# A nanobody against a Chloroflexota anti-sigma factor antagonist

The target was an anti-sigma factor antagonist from Chloroflexota: MEIKTKQLKRVDIIELYGRVDSNSAAQLEEAFKAITSEKRFRIVVDMEHLEYISSRGLRALITALKETRRWNRGDVRLCCIPQRIKLDVFDLTGLTPLFKIYSSSVEAVGSF

The starting binder was a nanobody (VHH): QVQLVESGGGVVQAGGSLRLSCAASGSNFKLLIMAWYRQAPGNVRRLVAAINAKGGRTNYEDSVRGRFTISRDNAENTVSLQMNSLKPEDTAIYYCNVLGFDDALLELLESWGQGTQVTVSS

In silico complex, binder last:
């Protein structure tokens, strides 16, 4: 699993590659904390290359969602979700409505 | 916390059937998913089947589709896995898994059973 981060002027992008399992979910948690510790709360998670996400990885997303939304200072928004991940994780859990989801990173960044 | 009680594992001949059962109990949270995973020797734990709490939506690993049926009893918060036409390659430790959500705290809660052995002999 690989996580790449990109810092734009007002938005940060986290790109996920491969499998976010129980061990690698901690890396995702740390990526979010690195961003929020710098007082940046507009985050796009690009899932184009995501192959798998565990419940711990999903928890990391929800924790970041909660943190970025405090005092209405930001959000975590998702883009480029592969159809299998959309169906098997987000739709299956019923947690899809928690997130704003976009078909491209450009749209997700522009939503801020 | 969610507590899980599993039953139904054992030894069966190829072509036979087993039914696994798992009951979830615990406090103040909404169950989202109940699932079965399996782990064969030397392999990672992999999803076998999952069922959501409300919509009756299911997901199956391709190798078990048509042979295994996941079902749940919402009144009892139990999930079952009916395993038919069993093959030796289905031999594994089967784990019950539940994913819950606390709306007030925005927290996911996950629990695993201790696992039950399923052995399919020729």
């Amino acid at each position: 699993m690989e996580i790449k981060t990109k810092q734009l002027k007002r938005v940060d992008i986290i790109e996920l590659y491969g499998r976010v399992d129980s061990n690698s979910a901690a890396q995702l948690e740390e990526a979010f904390k690195a961003i929020t510790s710098e007082k940046r709360f507009r985050i796009v998670v690009d899932m184009e290359h995501l192959e798998y996400i565990s419940s711990r990885g999903l928890r990391a997303l929800i924790t970041a969602l909660k943190e970025t939304r405090r005092w209405n200072r930001g959000d975590v928004r998702l883009c480029c979700i592969p159809q299998r991940i959309k169906l098997d994780v987000f739709d299956l859990t019923g947690l899809t409505p928690l997130f704003k989801i976009y078909s491209s990173s450009v749209e997700a960044v522009g939503s801020f | 916390q969610v507590q899980l009680v599993e039953s139904g594992g054992g030894v069966v001949q190829a072509g036979g059937s087993l039914r696994l059962s798992c009951a979830a109990s615990g406090s103040n949270f909404k169950l989202l998913i109940m699932a079965w995973y399996r782990q064969a020797p030397g392999n990672v734990r992999r999803l076998v089947a999952a069922i959501n709490a409300k919509g009756g939506r299911t997901n199956y690993e391709d190798s078990v589709r048509g042979r295994f049926t996941i079902s749940r009893d919402n009144a009892e918060n139990t999930v079952s896995l009916q395993m038919n036409s069993l093959k030796p390659e289905d031999t594994a430790i089967y784990y019950c898994n539940v994913l819950g959500f606390d709306d007030a705290l925005l927290e996911l809660l996950e629990s695993w059973g201790q696992g039950t052995q399923v052995t399919v002999s020729s």

The site lay on the target's helices, where hydrophobic residues such as L58, I62, L92, L95 and L98 sat among the polar S55, R59, K66, D88 and T93. The nanobody faced it with its binding loops, CDR1, CDR2 and CDR3. Numbering runs sequentially along each chain and follows no antibody scheme.

Nothing was measured in a laboratory, so every structure and outcome here is a computed prediction. Each design was made from, and compared with, the best one so far, called the parent.

## CDR3 and its neighbouring loops

The first design made two edits to the binder, L32V in CDR1 and L108F in CDR3. L32 had rested on the target's L95, and L108 against its L58, R59 and I62. The predicted outcome for binding was a large decline. No reliable arrangement of the complex emerged, and this design could not separate the two edits.

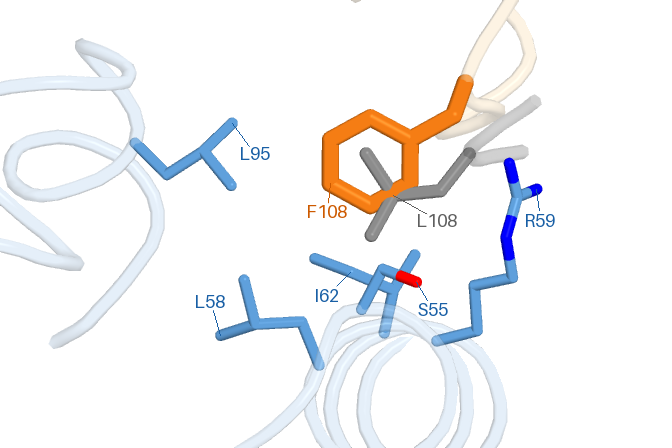
The binder's L108F edit, with the old side chain gray, the new one orange, and target residues S55, L58, R59, I62 and L95 blue. Only one of the repeated predictions is pictured each time, with dashes for its possible hydrogen bonds; the description keeps to bonds found in a majority of the models.

L105G removed the side chain of a CDR3 residue whose backbone formed a hydrogen bond to the target's K66. The edit was predicted to make the nanobody bind far worse, and its placement became uncertain. Glycine can make the same backbone bond, so the likelier cost was a more flexible loop.

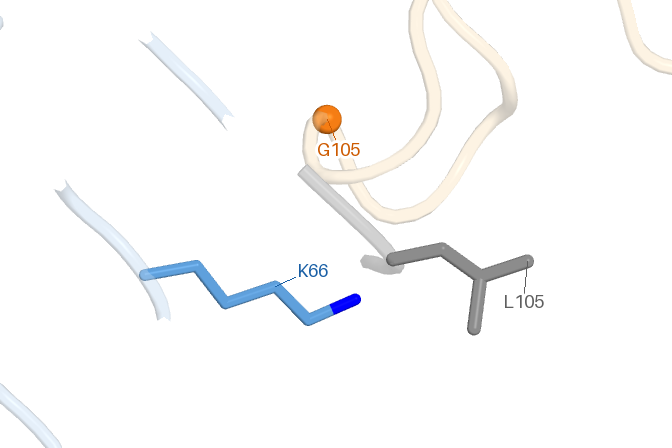
L105G, laid onto the parent's pose, beside the target's K66.

L105I put isoleucine at the same position, opposite the target's K66. This was expected to leave the complex about as strong as before. The backbone hydrogen bond survived, suggesting that the exact shape of leucine was unimportant here. The starting design remained the parent.

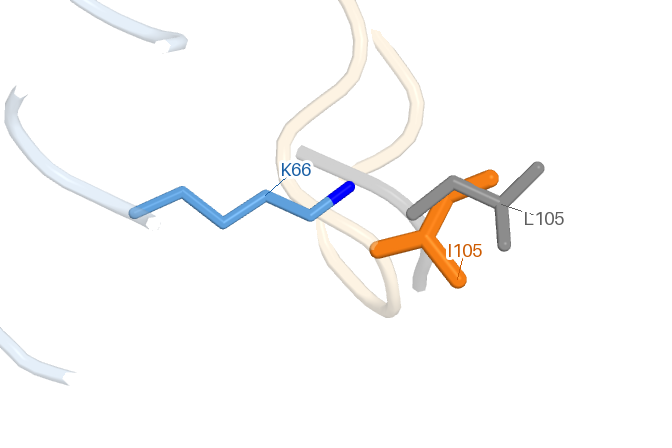
L105I beside the target's K66.

In CDR2, R57K exchanged an arginine lying against the target's L92 for another positive residue. In the predictions, the edit appeared neutral. Lysine kept that contact and added a salt bridge to the target's D88, but exposed charge pairs often gain little over their interactions with water. The edit was not kept.

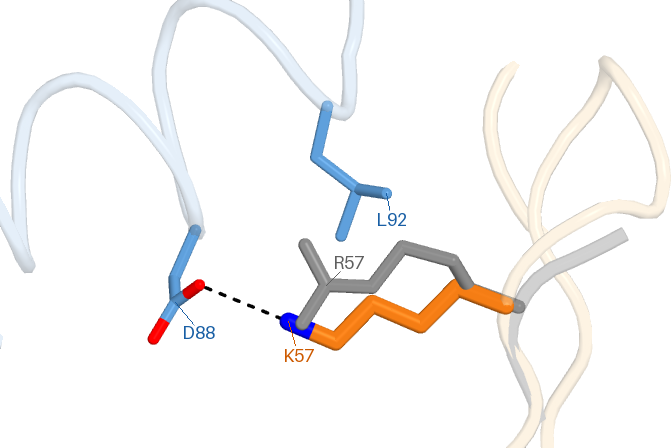
R57K with the target's D88 and L92, the parent laid onto the new pose.

Two CDR3 edits came together in F101W and L108P. F101 had nestled among the target's I62, L95 and L98, and L108 against its L58, R59 and I62. The computed result was a steep decline in binding, with no dependable pose. Tryptophan adds bulk and proline restricts the backbone, and either could have been responsible.

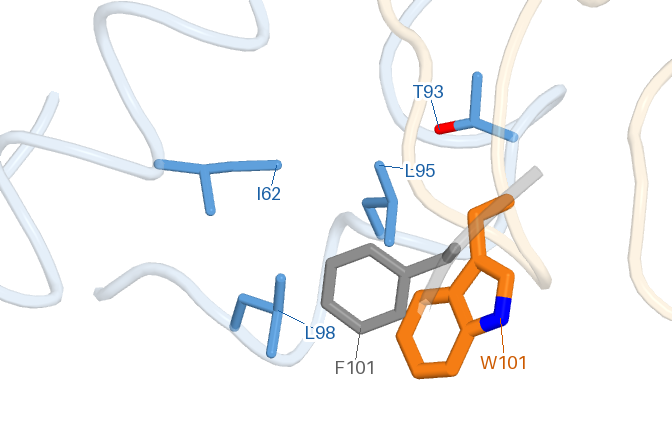
F101W, laid onto the parent's pose, with the target's I62, T93, L95 and L98.

L99A shortened a CDR3 leucine that only grazed the target's S55 and T93. The nanobody was predicted to bind far worse and could not be placed with confidence. Such light contacts did not explain the loss; the leucine may have supported the loop itself.

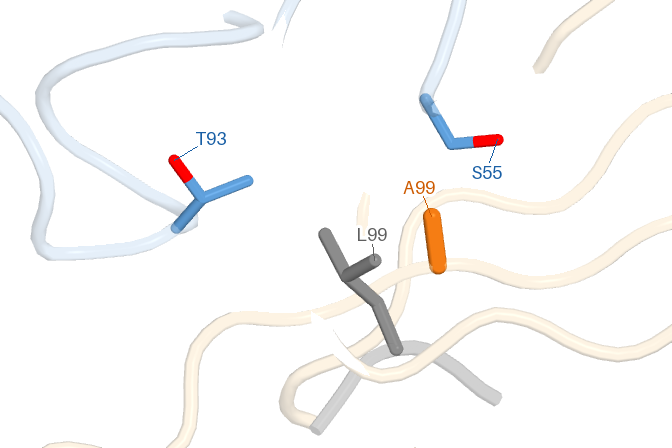
L99A near the target's S55 and T93.

L108Y placed tyrosine where the binder's leucine had met the target's L58, R59 and I62. It was expected to weaken the complex greatly. No trustworthy pose remained, perhaps because a long, rigid ring could not fit the space that leucine had filled.

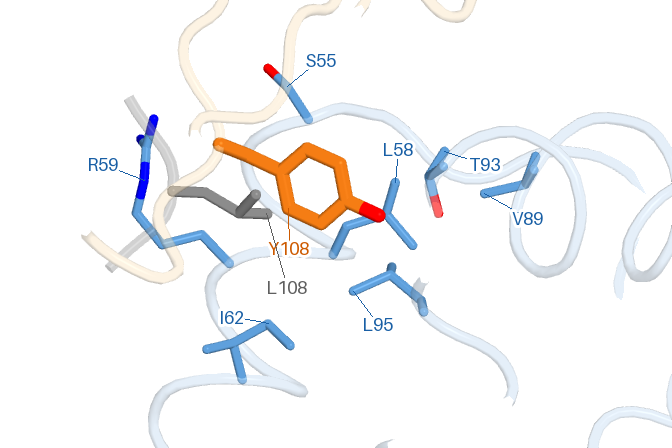
L108Y with the target's S55, L58, R59, I62, V89, T93 and L95.

L108N offered the same target patch a polar side chain close to leucine in size. As modelled, it appeared to compromise binding severely, again leaving the pose unresolved. Excess bulk could not explain this, which suggested that the patch also needed a nonpolar partner.

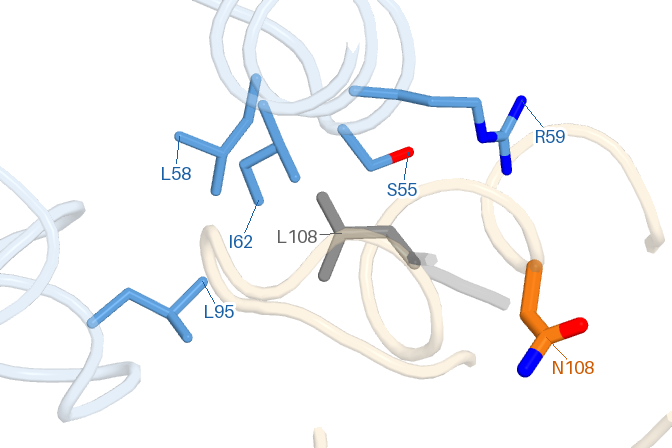
L108N, laid onto the parent's pose, with the target's S55, L58, R59, I62 and L95.

## The surfaces around the target's L92 and I62

The next edit, N52A, trimmed a CDR2 asparagine that leaned on the target's L92. The predicted outcome for binding was essentially no change. Alanine only brushed that leucine, so the original contact had probably contributed little. The parent stayed as it was.

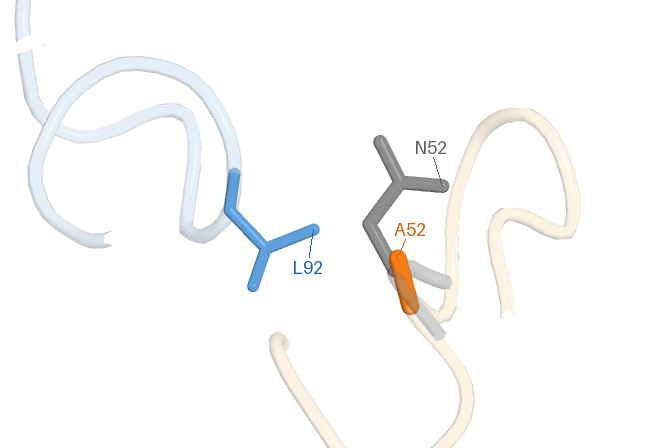
N52A beside the target's L92.

L108F was then made alone, at the binder position facing the target's L58, R59 and I62. The design was predicted to bind far worse and had no convincing pose. This edit was therefore enough to cause a large loss without L32V. Since phenylalanine is also hydrophobic, size or shape was the likely obstacle.

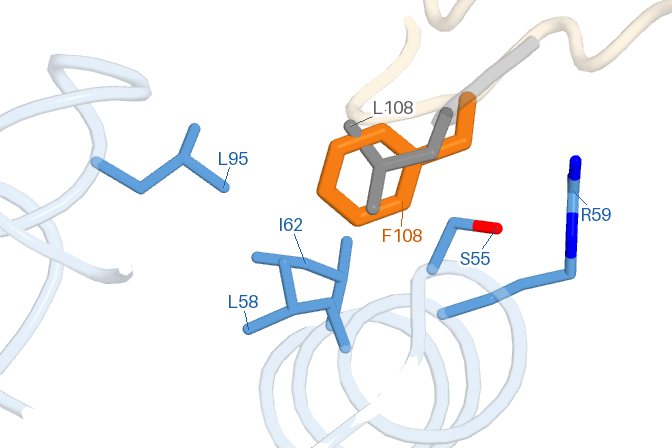
L108F with the target's S55, L58, R59, I62 and L95.

R57L replaced the binder's arginine against the target's L92 with an uncharged side chain. It was expected to leave the strength of the complex about unchanged. Leucine maintained the contact, as lysine had, implying that a stretch of hydrocarbon sufficed with or without a charge. It was not carried forward.

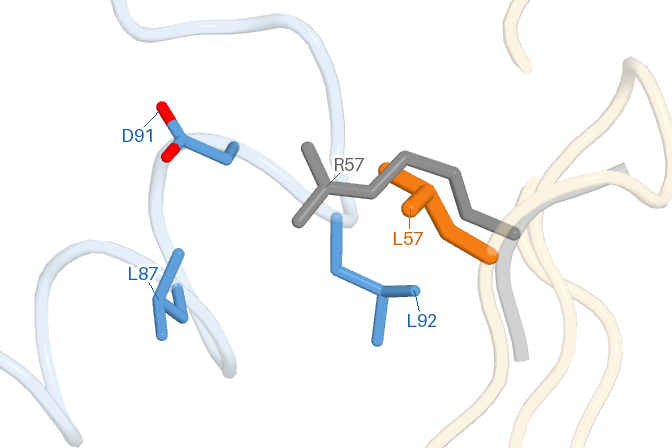
R57L with the target's L87, D91 and L92.

I33T in CDR1 was paired with L99Y in CDR3. I33 had lain against the target's L92 and T93, while L99 had skimmed its S55 and T93. In the predictions, the pair appeared to compromise binding badly, and no reliable pose was found. The earlier L99A result cast suspicion on L99Y, but this design isolated neither edit.

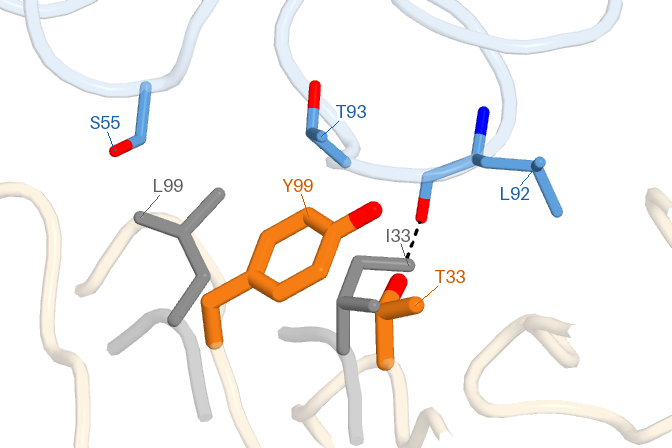
I33T and L99Y with the target's S55, L92 and T93.

F101Y added a hydroxyl to the binder's ring among the target's I62, L95 and L98. The computed outcome was a decline in binding. Tyrosine kept those contacts, and the binder's L32 gained one with the target's T93, so lost packing was not the explanation. The hydroxyl may have been costly to place in such nonpolar surroundings.

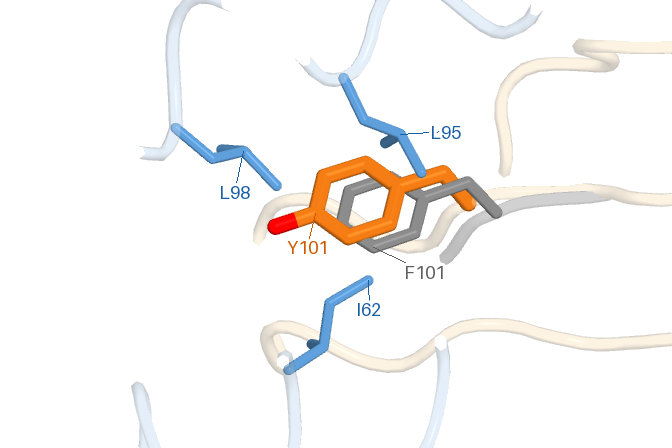
F101Y among the target's I62, L95 and L98.

## From the target's K66 to its T93

G56T in CDR2 was combined with L105R in CDR3. G56 had no steady contact with the target, and the backbone of L105 bonded to the target's K66. Together the edits were predicted to make the nanobody bind better. T56 still made no lasting contact and R105 kept the same bond, so the contacts did not explain the gain, and neither edit could be credited alone. Both passed into the new parent.

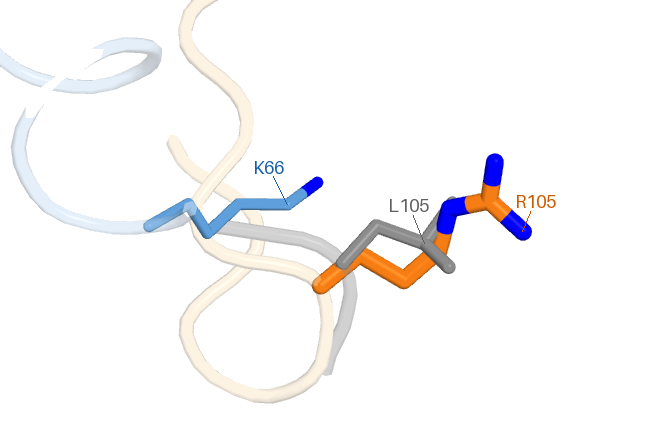
L105R beside the target's K66.

F101L removed the binder's aromatic ring from the target's I62, L95 and L98. This was expected to weaken the complex. Leucine made only a glancing contact with the target's L98, and was probably too small to span the patch. The parent kept its phenylalanine.

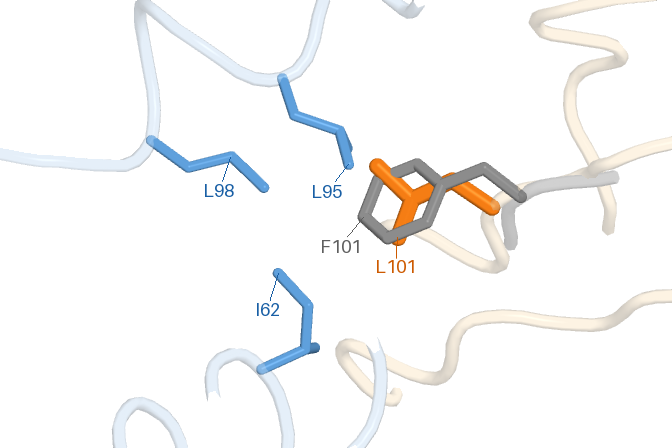
F101L with the target's I62, L95 and L98.

I33G stripped away the CDR1 side chain that met the target's L92 and T93. As modelled, the edit appeared to compromise binding. Glycine scarcely reached L92, and other contacts shifted. The binder's L32 left the target's L95, and its R57 lost both the packing against L92 and a hydrogen bond to the target's L87 backbone. Meanwhile the binder's N59 met the target's D88, and its L99 settled against the target's S55 and T93. A side chain at position 33 may have helped to seat the surrounding loops.

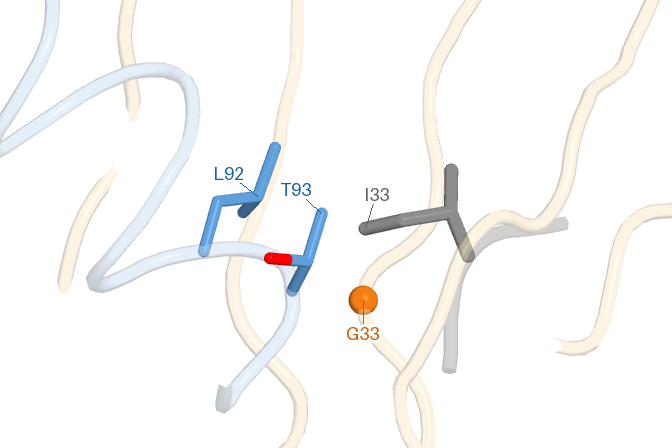
I33G near the target's L92 and T93.

L108W enlarged the binder's leucine against the target's L58, R59 and I62; in this parent it also made a backbone hydrogen bond to R59. The predicted outcome was a large decline in binding, without a credible pose. As with phenylalanine and tyrosine, the ring system was probably too bulky.

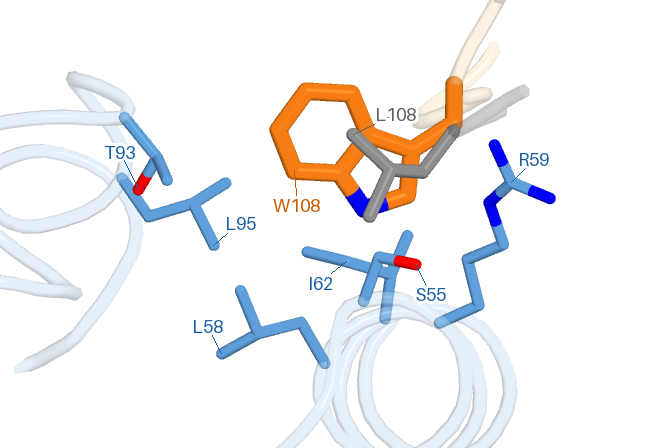
L108W with the target's S55, L58, R59, I62, T93 and L95.

L106F introduced a ring at a CDR3 position where leucine had rested on the target's K66. The nanobody was predicted to bind better. Phenylalanine reached the target's I62, L65 and L98 as well as K66, although the binder's F101 lost contact with the target's L95, and its L108 with the target's I62. The wider hydrophobic coverage probably outweighed those losses, and this design became the parent.

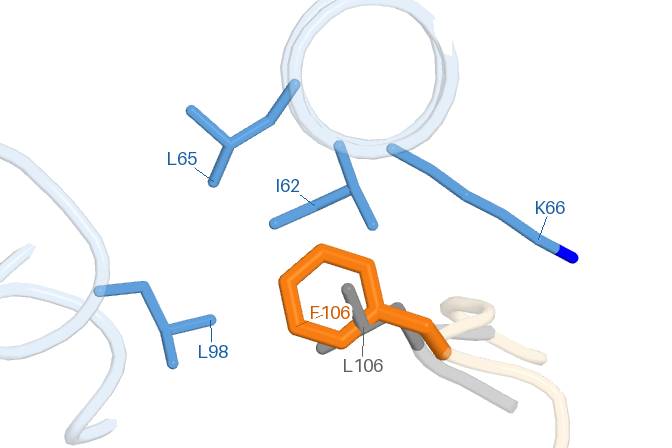
L106F with the target's I62, L65, K66 and L98.

I33T was made alone on this parent, at the CDR1 residue touching the target's L92 and T93. It was expected to strengthen the complex. Threonine kept only the T93 contact, while the binder's L32 lost its own contact with T93 and its E107 lost a salt bridge to the target's K66. These losses did not explain the gain. Threonine, unlike glycine, retains isoleucine's branched shape and may have suited the polar T93. The edit was kept, and it pointed further to L99Y as the trouble in the earlier pair, although the parents differed.

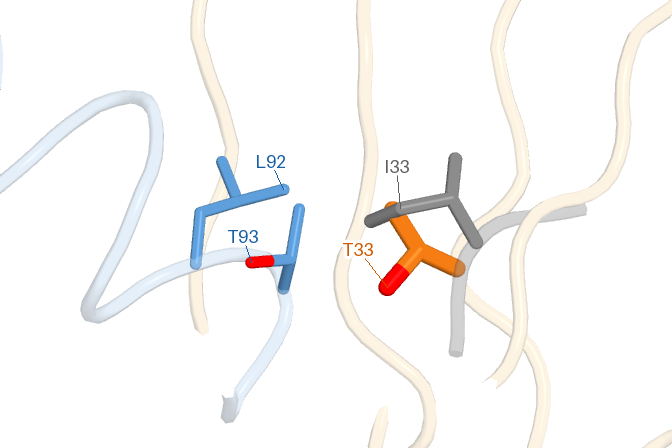
I33T with the target's L92 and T93.

## The interface as a whole

The best design carried I33T, G56T, L105R and L106F, and was predicted to bind far better than the start, with a confidently modelled interface: QVQLVESGGGVVQAGGSLRLSCAASGSNFKLLTMAWYRQAPGNVRRLVAAINAKGTRTNYEDSVRGRFTISRDNAENTVSLQMNSLKPEDTAIYYCNVLGFDDARFELLESWGQGTQVTVSS

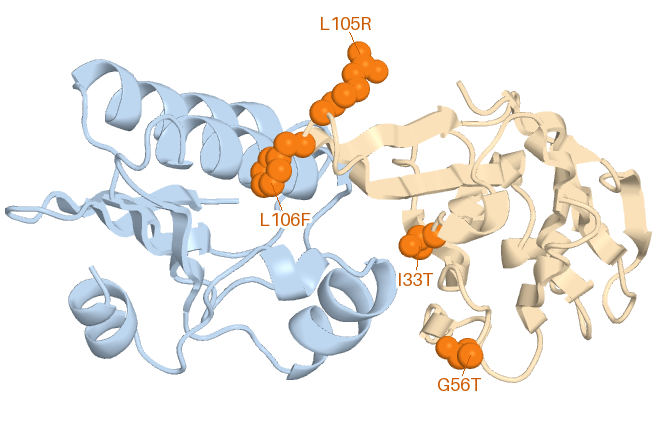
The whole complex, with the target pale blue, the binder pale orange and the side chains that differ from the start as orange spheres.

The predictions favored a binder whose CDR3 covered the target's hydrophobic surface with closely fitting side chains. That meant leucine at 108, against the target's L58, R59, I62 and L95; phenylalanine at 101, against its I62 and L98; and phenylalanine at 106, against its I62, L65 and K66. Hydrogen bonds accompanied this packing, from the binder's R105 backbone to the target's K66 and from its E110, which was never edited, to the target's S55.

Elsewhere on the binder, the predictions favored a small, branched threonine at 33 against the target's T93, leucine at 99 despite its light contacts, and T56 with R105 as a pair. Positions 52 and 57, beside the target's L92, tolerated the replacements tried. The edits to avoid, by the same predictions, were aromatic rings or asparagine at 108, tyrosine or leucine at 101, alanine at 99, and glycine at 33 or 105.